The target is a NUDIX domain-containing protein from Natrialbaceae: MADQSVDDIGSSDTASRANAHAQASVRGLIEDDGRYLVLKHDMPSGPIWGVPGGRATVGENPRAAVAREVFEETRLEVDVGDPLEAFSYTWAGGEKGVVSVIFECTCVGGDLDIEANTDSSEPITAARWLEPDAVDDVPMEGALRRLIRNR

The starting design is an 84-residue minibinder: MSEKLTEEEIREYAEEILEIILEESEGELEADKEKILNYIINWLAEKGITKEKVESFIESSKKNPDMLFQKFMMMLDILEELEN

Folding the sequences together gives this model.
Amino acid sequence: MADQSVDDIGSSDTASRANAHAQASVRGLIEDDGRYLVLKHDMPSGPIWGVPGGRATVGENPRAAVAREVFEETRLEVDVGDPLEAFSYTWAGGEKGVVSVIFECTCVGGDLDIEANTDSSEPITAARWLEPDAVDDVPMEGALRRLIRNR
Amino acid sequence: MSEKLTEEEIREYAEEILEIILEESEGELEADKEKILNYIINWLAEKGITKEKVESFIESSKKNPDMLFQKFMMMLDILEELEN
Repeated sequence: MADQSVDDIGSSDTASRANAHAQASVRGLIEDDGRYLVLKHDMPSGPIWGVPGGRATVGENPRAAVAREVFEETRLEVDVGDPLEAFSYTWAGGEKGVVSVIFECTCVGGDLDIEANTDSSEPITAARWLEPDAVDDVPMEGALRRLIRNR
Repeated sequence: MSEKLTEEEIREYAEEILEIILEESEGELEADKEKILNYIINWLAEKGITKEKVESFIESSKKNPDMLFQKFMMMLDILEELEN
């Protein structure tokens, strides 16, 4: 009887879901003259302020992805530096997730124009150059607030 | 000039938006359901929230519900920090 060898492999019909992969997201913390750019996302959750960014595309260098997303959302041109922070979110019982990396960025050109952004699933309605001691003025994710405060 | 939604439209849209969030959450947000619903209703009642804007938002969110879910998770984390 050859049934034992199959059972010993321990293969499970649900193992394919254990192989789910997180999406890759990149964001830019853009510095200009000691201040940091934050964007207001006006969502049903209430306004939440964050930094520009989005999903990296397959095969795209992460720093190139930051620069592209920043330009698409803000029209700013940036030099992308070192990663500052990485974090993840999971949901749907752990079957879905994102890994996000925030990169240090320096504004080197362009003129801020958030009206150029057309993503209706995450509306951007305001922008602010925020001093580190003003991080409590707006609602934002705690990790981001701490990152800006310690700059 | 005001394009405010009617109370019936608000209730119907709020139920639809809430369903997107709850289906995506797999129970992670069930304990916060009432709070989430109140936030959605308040947003729908804002001046400048038109039927067209809401329907576009819902259509986009059905195609990519993870952003809507993530924003509510972030808001709940923010509220928890304020309480501590």

The site combines strands and loops. One stretch of the target, His41 to Ile48, carries a loop containing Met43, Pro44 and Ser45. Another presents the aromatic rings of Tyr89 and Trp91, while Arg55, Lys96 and the loop around Ser120 offer polar partners. The binder meets this surface mainly with helix 4, supported by its other helices and loops.

All structures and outcomes here are computed rather than measured, so every verdict on binding is a prediction drawn from a modelled interface. Each candidate is made from the current lead, initially the starting design, and compared with it.

What does L68F, an aromatic substitution in binder helix 4, do?

Result: The candidate is a poorer predicted binder. Binder Leu68 rests against target Pro44, and with phenylalanine there is no reliable pose. The larger ring may fit awkwardly against the loop in this design.

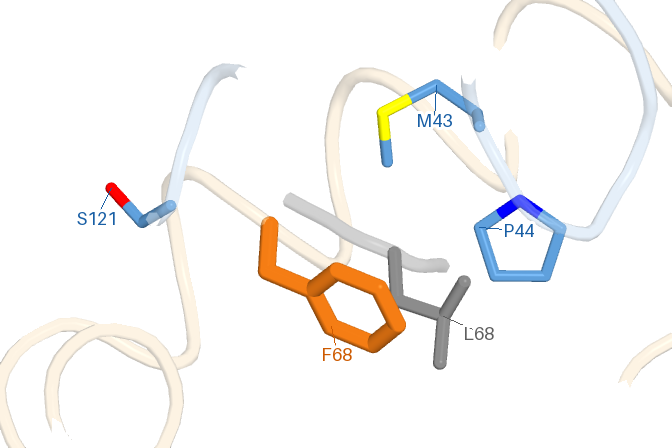
L68F, with the old side chain in gray, the new one in orange, and target Met43, Pro44 and Ser121 in blue. Each close-up shows one of several predicted models, with close polar atoms joined by dashes; the text follows the consensus of the predictions, so the two can differ.

How does E26L, in the loop after binder helix 1, fare?

Result: It is much less likely to bind, by the model. Binder Glu26 lies against target Ala92, and the leucine version cannot be placed with confidence. That contact alone does not explain the loss, though the position may favor a polar side chain.

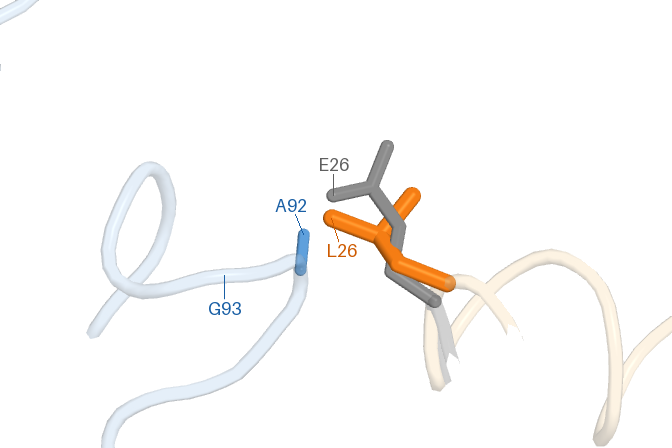
E26L overlaid on the earlier design's pose, near target Ala92 and Gly93.

What about E28Y/I78F, which adds rings to that loop and to helix 4?

Result: The pair is expected to hurt. Binder Glu28 touches target Trp91, while binder Ile78 sits against the hydrophobic target residues Ile48 and Met140. The new pose is uncertain, and either ring could be too bulky.

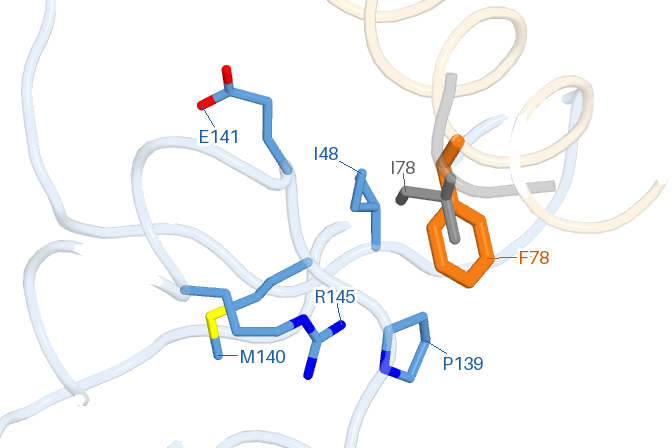
I78F beside target Ile48, Pro139 and Met140.

What happens when L68R puts a charge in helix 4?

Result: The modelled interface deteriorates sharply. Binder Leu68 gives target Pro44 a nonpolar partner, a role that charged arginine probably fills badly. No dependable pose emerges.

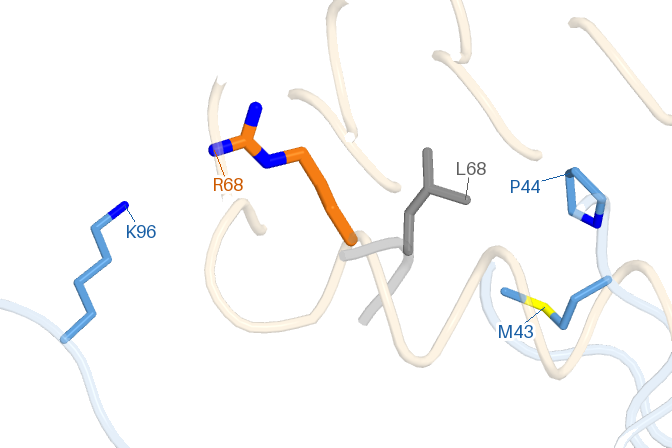
L68R overlaid on the earlier design's pose, with target Met43, Pro44 and Lys96.

How do two helix 4 mutations, L68W/M75N, behave together?

Result: They make a poorer predicted binder, with no settled placement. In the current lead, binder Leu68 meets target Pro44, and binder Met75 lies along target Ser45, Gly46 and Ile48. Tryptophan adds bulk and asparagine adds polarity, but their effects cannot be separated.

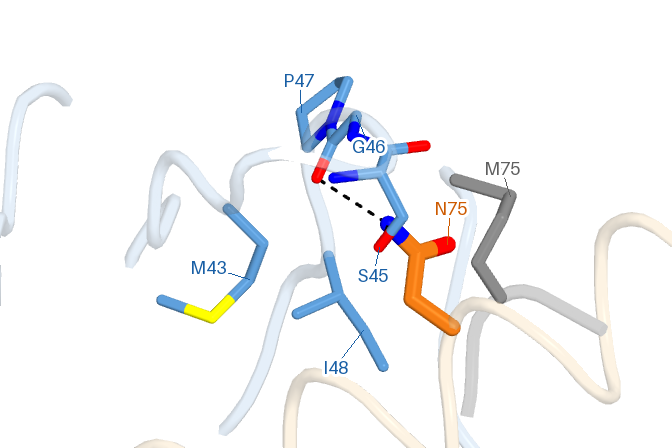
M75N near target Ser45, Gly46 and Ile48.

What comes of F57W/M75R, in helices 3 and 4?

Result: Predicted binding is much poorer. Binder Phe57 covers target Met43 and Pro44, and binder Met75 reaches target Ile48. A larger ring or a charge could disturb these nonpolar contacts, but the complex is too uncertain to say which.

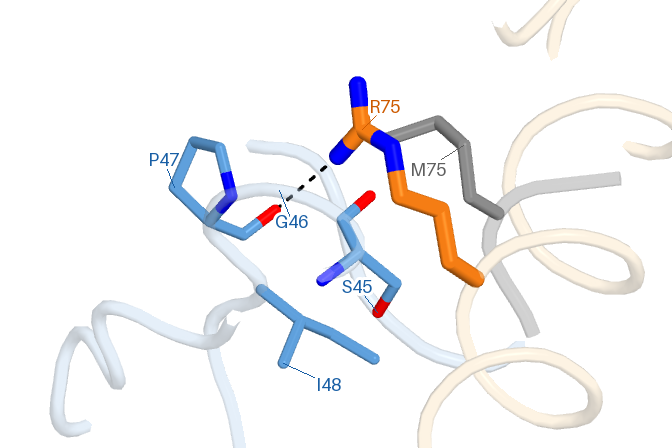
M75R alongside target Ser45, Gly46, Pro47 and Ile48.

What does N64L/K71A do in helix 4 and the loop before it?

Result: The model makes this candidate far less likely to bind and finds no clear pose. Binder Asn64 hydrogen-bonds to target Arg55. Binder Lys71 hydrogen-bonds to target His41, touches Met43 and forms a salt bridge with Glu122. Neither new side chain can make those polar bonds, which plausibly explains the loss.

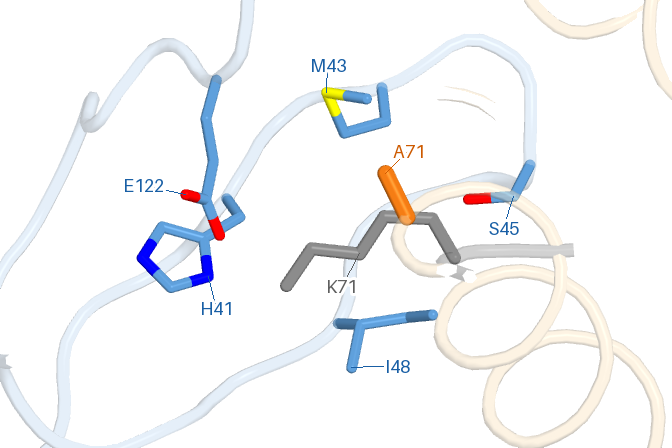
K71A overlaid on the earlier design's pose, with target His41, Met43 and Glu122.

How does D66W/L68I, early in helix 4, compare?

Result: It is a much poorer predicted binder. Binder Asp66 forms a salt bridge with target Arg55 and touches Trp91. Tryptophan removes that charge, while isoleucine reshapes the side chain facing target Pro44. With no trustworthy pose, either mutation could be responsible.

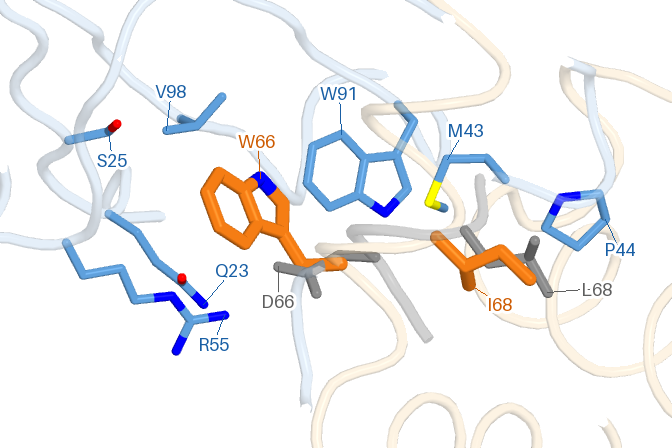
D66W/L68I with target Met43, Pro44, Arg55 and Trp91.

What if F69L/M75A shrinks two side chains in helix 4?

Result: The modelled interface deteriorates, and the pose becomes uncertain. Binder Phe69 leans on target Trp91, and binder Met75 on target Ser45, Gly46 and Ile48. Losing the aromatic contact could matter, but this candidate alone cannot assign the cause.

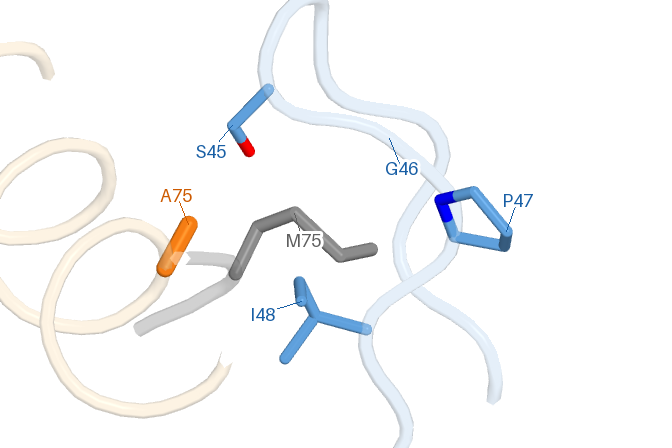
M75A next to target Ser45, Gly46, Pro47 and Ile48.

What is the effect of F57L alone, in helix 3?

Result: It is expected to hurt badly. The ring of binder Phe57 lies on target Met43 and Pro44, and the leucine version has no convincing placement. Aromatic faces pair well with methionine and proline, so being hydrophobic is probably not enough here.

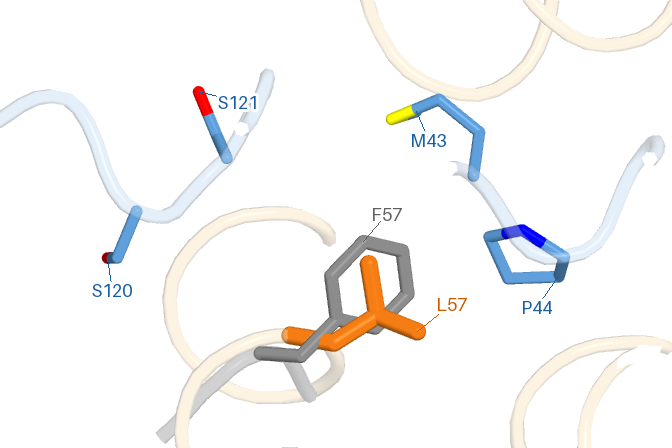
F57L overlaid on the earlier design's pose, near target Met43, Pro44, Ser120 and Ser121.

How about E81M, near the end of helix 4?

Result: Binding becomes much less likely, by the model. Binder Glu81 forms salt bridges with target Arg145 and Arg146. Neutral methionine cannot replace that attraction, which may be why no reliable pose appears.

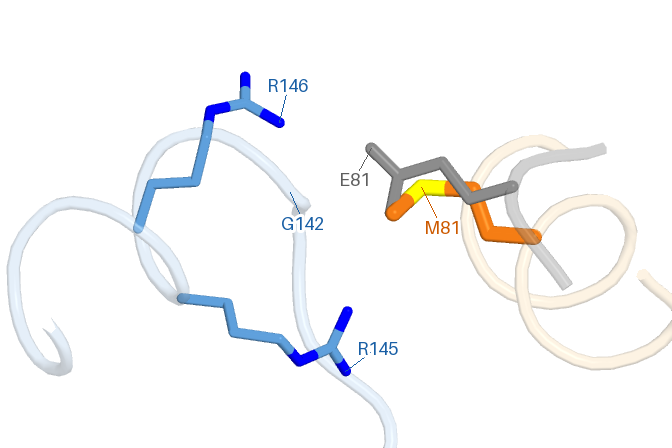
E81M overlaid on the earlier design's pose, beside target Arg145 and Arg146.

What does F72L do in the middle of helix 4?

Result: The candidate is a far poorer predicted binder, and its placement is unresolved. Binder Phe72 sits against target Pro44 and Ser45. As at binder position 57, this target loop seems to prefer a broad, flat ring to leucine.

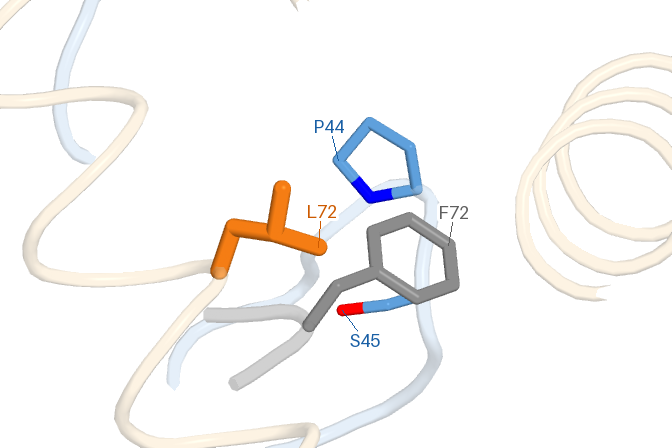
F72L facing target Pro44 and Ser45.

What happens with M75A on its own?

Result: This is a better predicted binder, and it becomes the current lead. Binder Ala75 still touches target Ser45, Gly46 and Ile48, suggesting that a methyl group is enough and lets helix 4 settle more comfortably.

Elsewhere, target Lys96 gains a backbone hydrogen bond with binder Glu24 and a salt bridge with binder Glu26. Binder Met67 shifts from target Glu122 to Arg55, binder Glu28 leaves target Trp91, and binder Leu68 leaves target Pro44. The comparison also points to F69L as the liability in F69L/M75A.

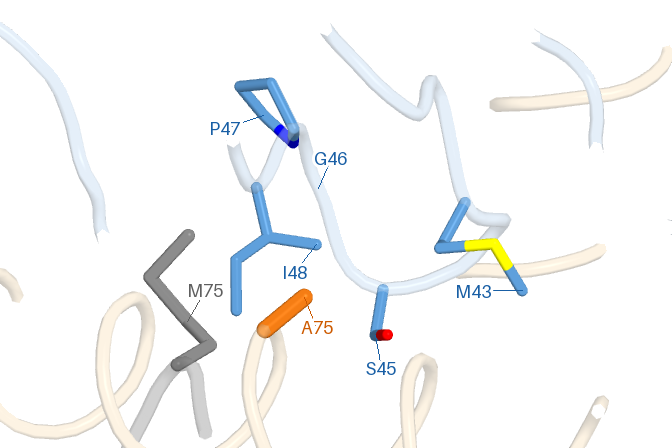
M75A with target Met43, Ser45, Gly46 and Ile48.

With Ala75 carried forward, how does the loop mutation E28I fare?

Result: The modelled interface deteriorates greatly. Binder Glu28 now touches target Ala92 and hydrogen-bonds to its backbone. An isoleucine side chain cannot make that bond, a likely reason the pose becomes uncertain.

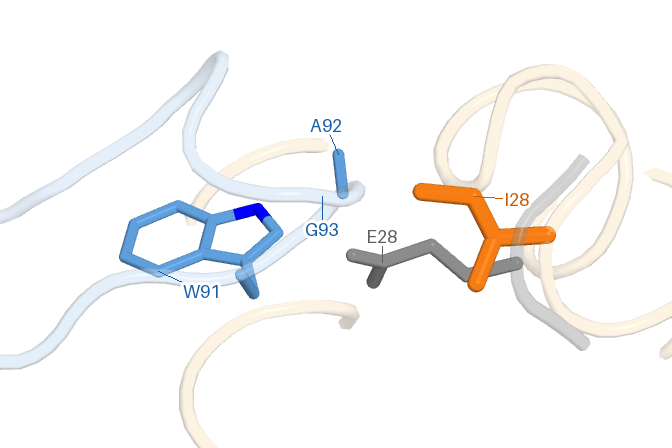
E28I near target Trp91, Ala92 and Gly93.

What if A75S adds a hydroxyl group in helix 4?

Result: Predicted binding is about the same, so Ala75 stays. Binder Ser75 touches target Met43, Ser45 and Ile48 and hydrogen-bonds to the backbone of Ser45 and Gly46. Binder Leu79 also reaches target Ser45, but binder Asp66 loses its salt bridge with target Arg55. The gains and the loss may cancel.

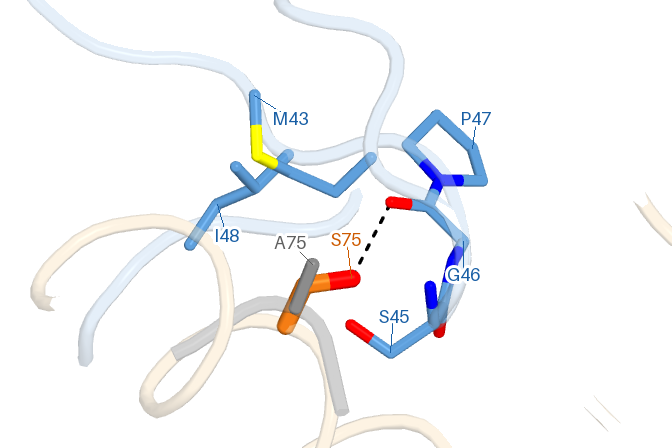
A75S beside target Met43, Ser45, Gly46 and Ile48.

What does Y39L/W43Y do in helix 2?

Result: The model sees little difference, and neither mutation is kept. Binder Tyr39 only grazes target Pro44, and leucine likewise just brushes Pro44 and Ser45. Binder Tyr43 preserves the tryptophan's contacts with target Met43 and Pro44 and its hydrogen bond to the backbone of target Asp42, so either ring appears to serve. Binder Gln70 loses contact with target Tyr89.

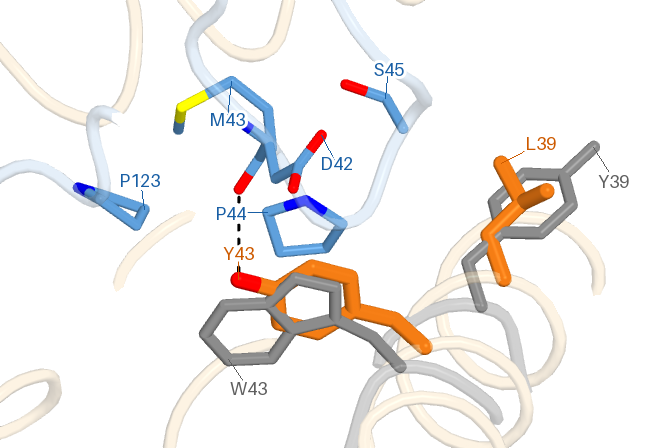
Y39L/W43Y with target Asp42, Met43, Pro44 and Ser45.

How does N64W/F72H, in helix 4 and the preceding loop, turn out?

Result: The pair is expected to hurt severely and yields no dependable pose. Binder Asn64 hydrogen-bonds to target Arg55, while binder Phe72 covers target Pro44 and Ser45, with a backbone hydrogen bond to the latter. Tryptophan is a poor substitute for a small amide, and histidine is smaller and more polar than phenylalanine, so both may contribute.

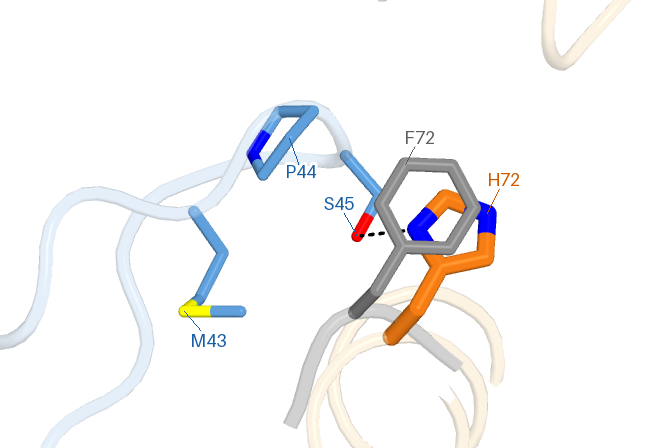
F72H next to target Met43, Pro44 and Ser45.

What happens when Y39L/L68F changes helices 2 and 4 together?

Result: The modelled interface improves greatly, and both mutations join M75A in the current lead. Binder Leu39 remains at the fringe of the target loop, and binder Phe68 touches target Met43 as Leu68 did. The new bonds appear in helix 3, where binder Ser56 and Phe57 hydrogen-bond to target Ser120.

The local contacts do not explain so large a gain, though a subtle repositioning might. L68F was unfavorable in the starting design, where position 68 met target Pro44, so its effect may depend on Ala75 or Leu39. Neither new mutation is tested alone on this background, so neither can take the credit.

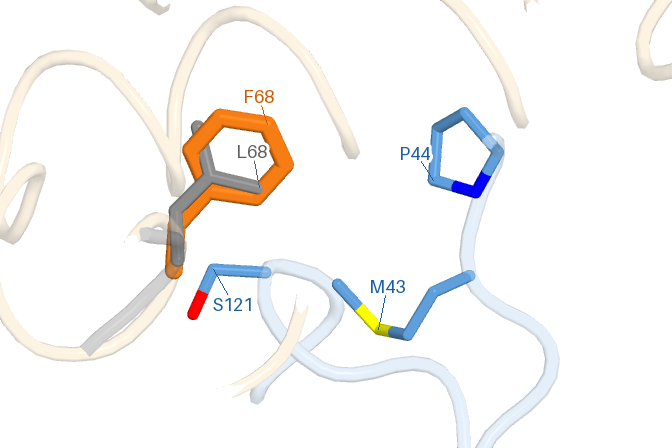
L68F near target Met43, Pro44 and Ser121.

What does K71Q/A75M do in helix 4?

Result: This candidate is much less likely to bind, by the model, and is not kept. Binder Lys71 lies against target His41, Met43, Ile48 and Glu122, close to the like charge of Arg27. Glutamine would ease that repulsion but give up any attraction to Glu122. Methionine restores bulk where binder Ala75 fits against target Met43, Ser45 and Ile48. No clear pose emerges, and both mutations may play a part.

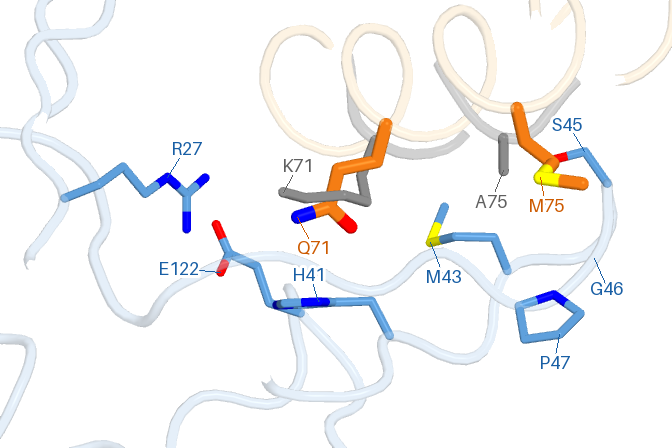
K71Q/A75M with target Arg27, His41, Met43, Ser45 and Glu122.

The best design overall is Y39L/L68F/M75A, a far better predicted binder than the start, with a confidently modelled interface: MSEKLTEEEIREYAEEILEIILEESEGELEADKEKILNLIINWLAEKGITKEKVESFIESSKKNPDMFFQKFMMALDILEELEN

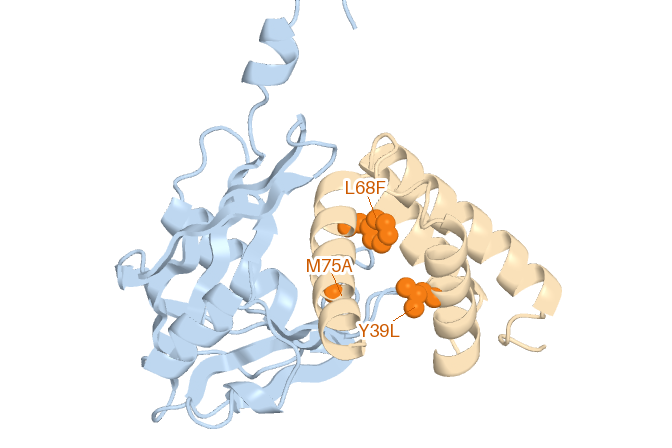
The final complex, with the target in pale blue, the binder in pale orange, and side chains that differ from the start as orange spheres.

The predictions favor a binder that surrounds the target's Met43, Pro44 and Ser45 with aromatic rings. Binder positions 57 and 72 prefer phenylalanine, position 43 appears to accept tryptophan or tyrosine, and Phe68 is favored in the company of Leu39 and Ala75. Position 75 does best with a small residue, alanine or serine. Further nonpolar contacts come from binder Phe69 on target Trp91 and binder Ile78 on target Ile48 and Met140.

Around these, the model favors polar partners: binder Glu24 and Glu26 for target Lys96, binder Glu28 for the backbone of target Ala92 and Gly93, binder Asn64 and Asp66 for target Arg55, binder Ser56 and Ser60 for target Ser120, and binder Lys71 beside target Glu122.

The predictions argue against leucine at binder positions 57, 69 and 72, arginine at 68, a long side chain at 75, and hydrophobic replacements for Glu26 or Glu28. The same caution applies to Glu81, although its salt bridges are absent from the final interface.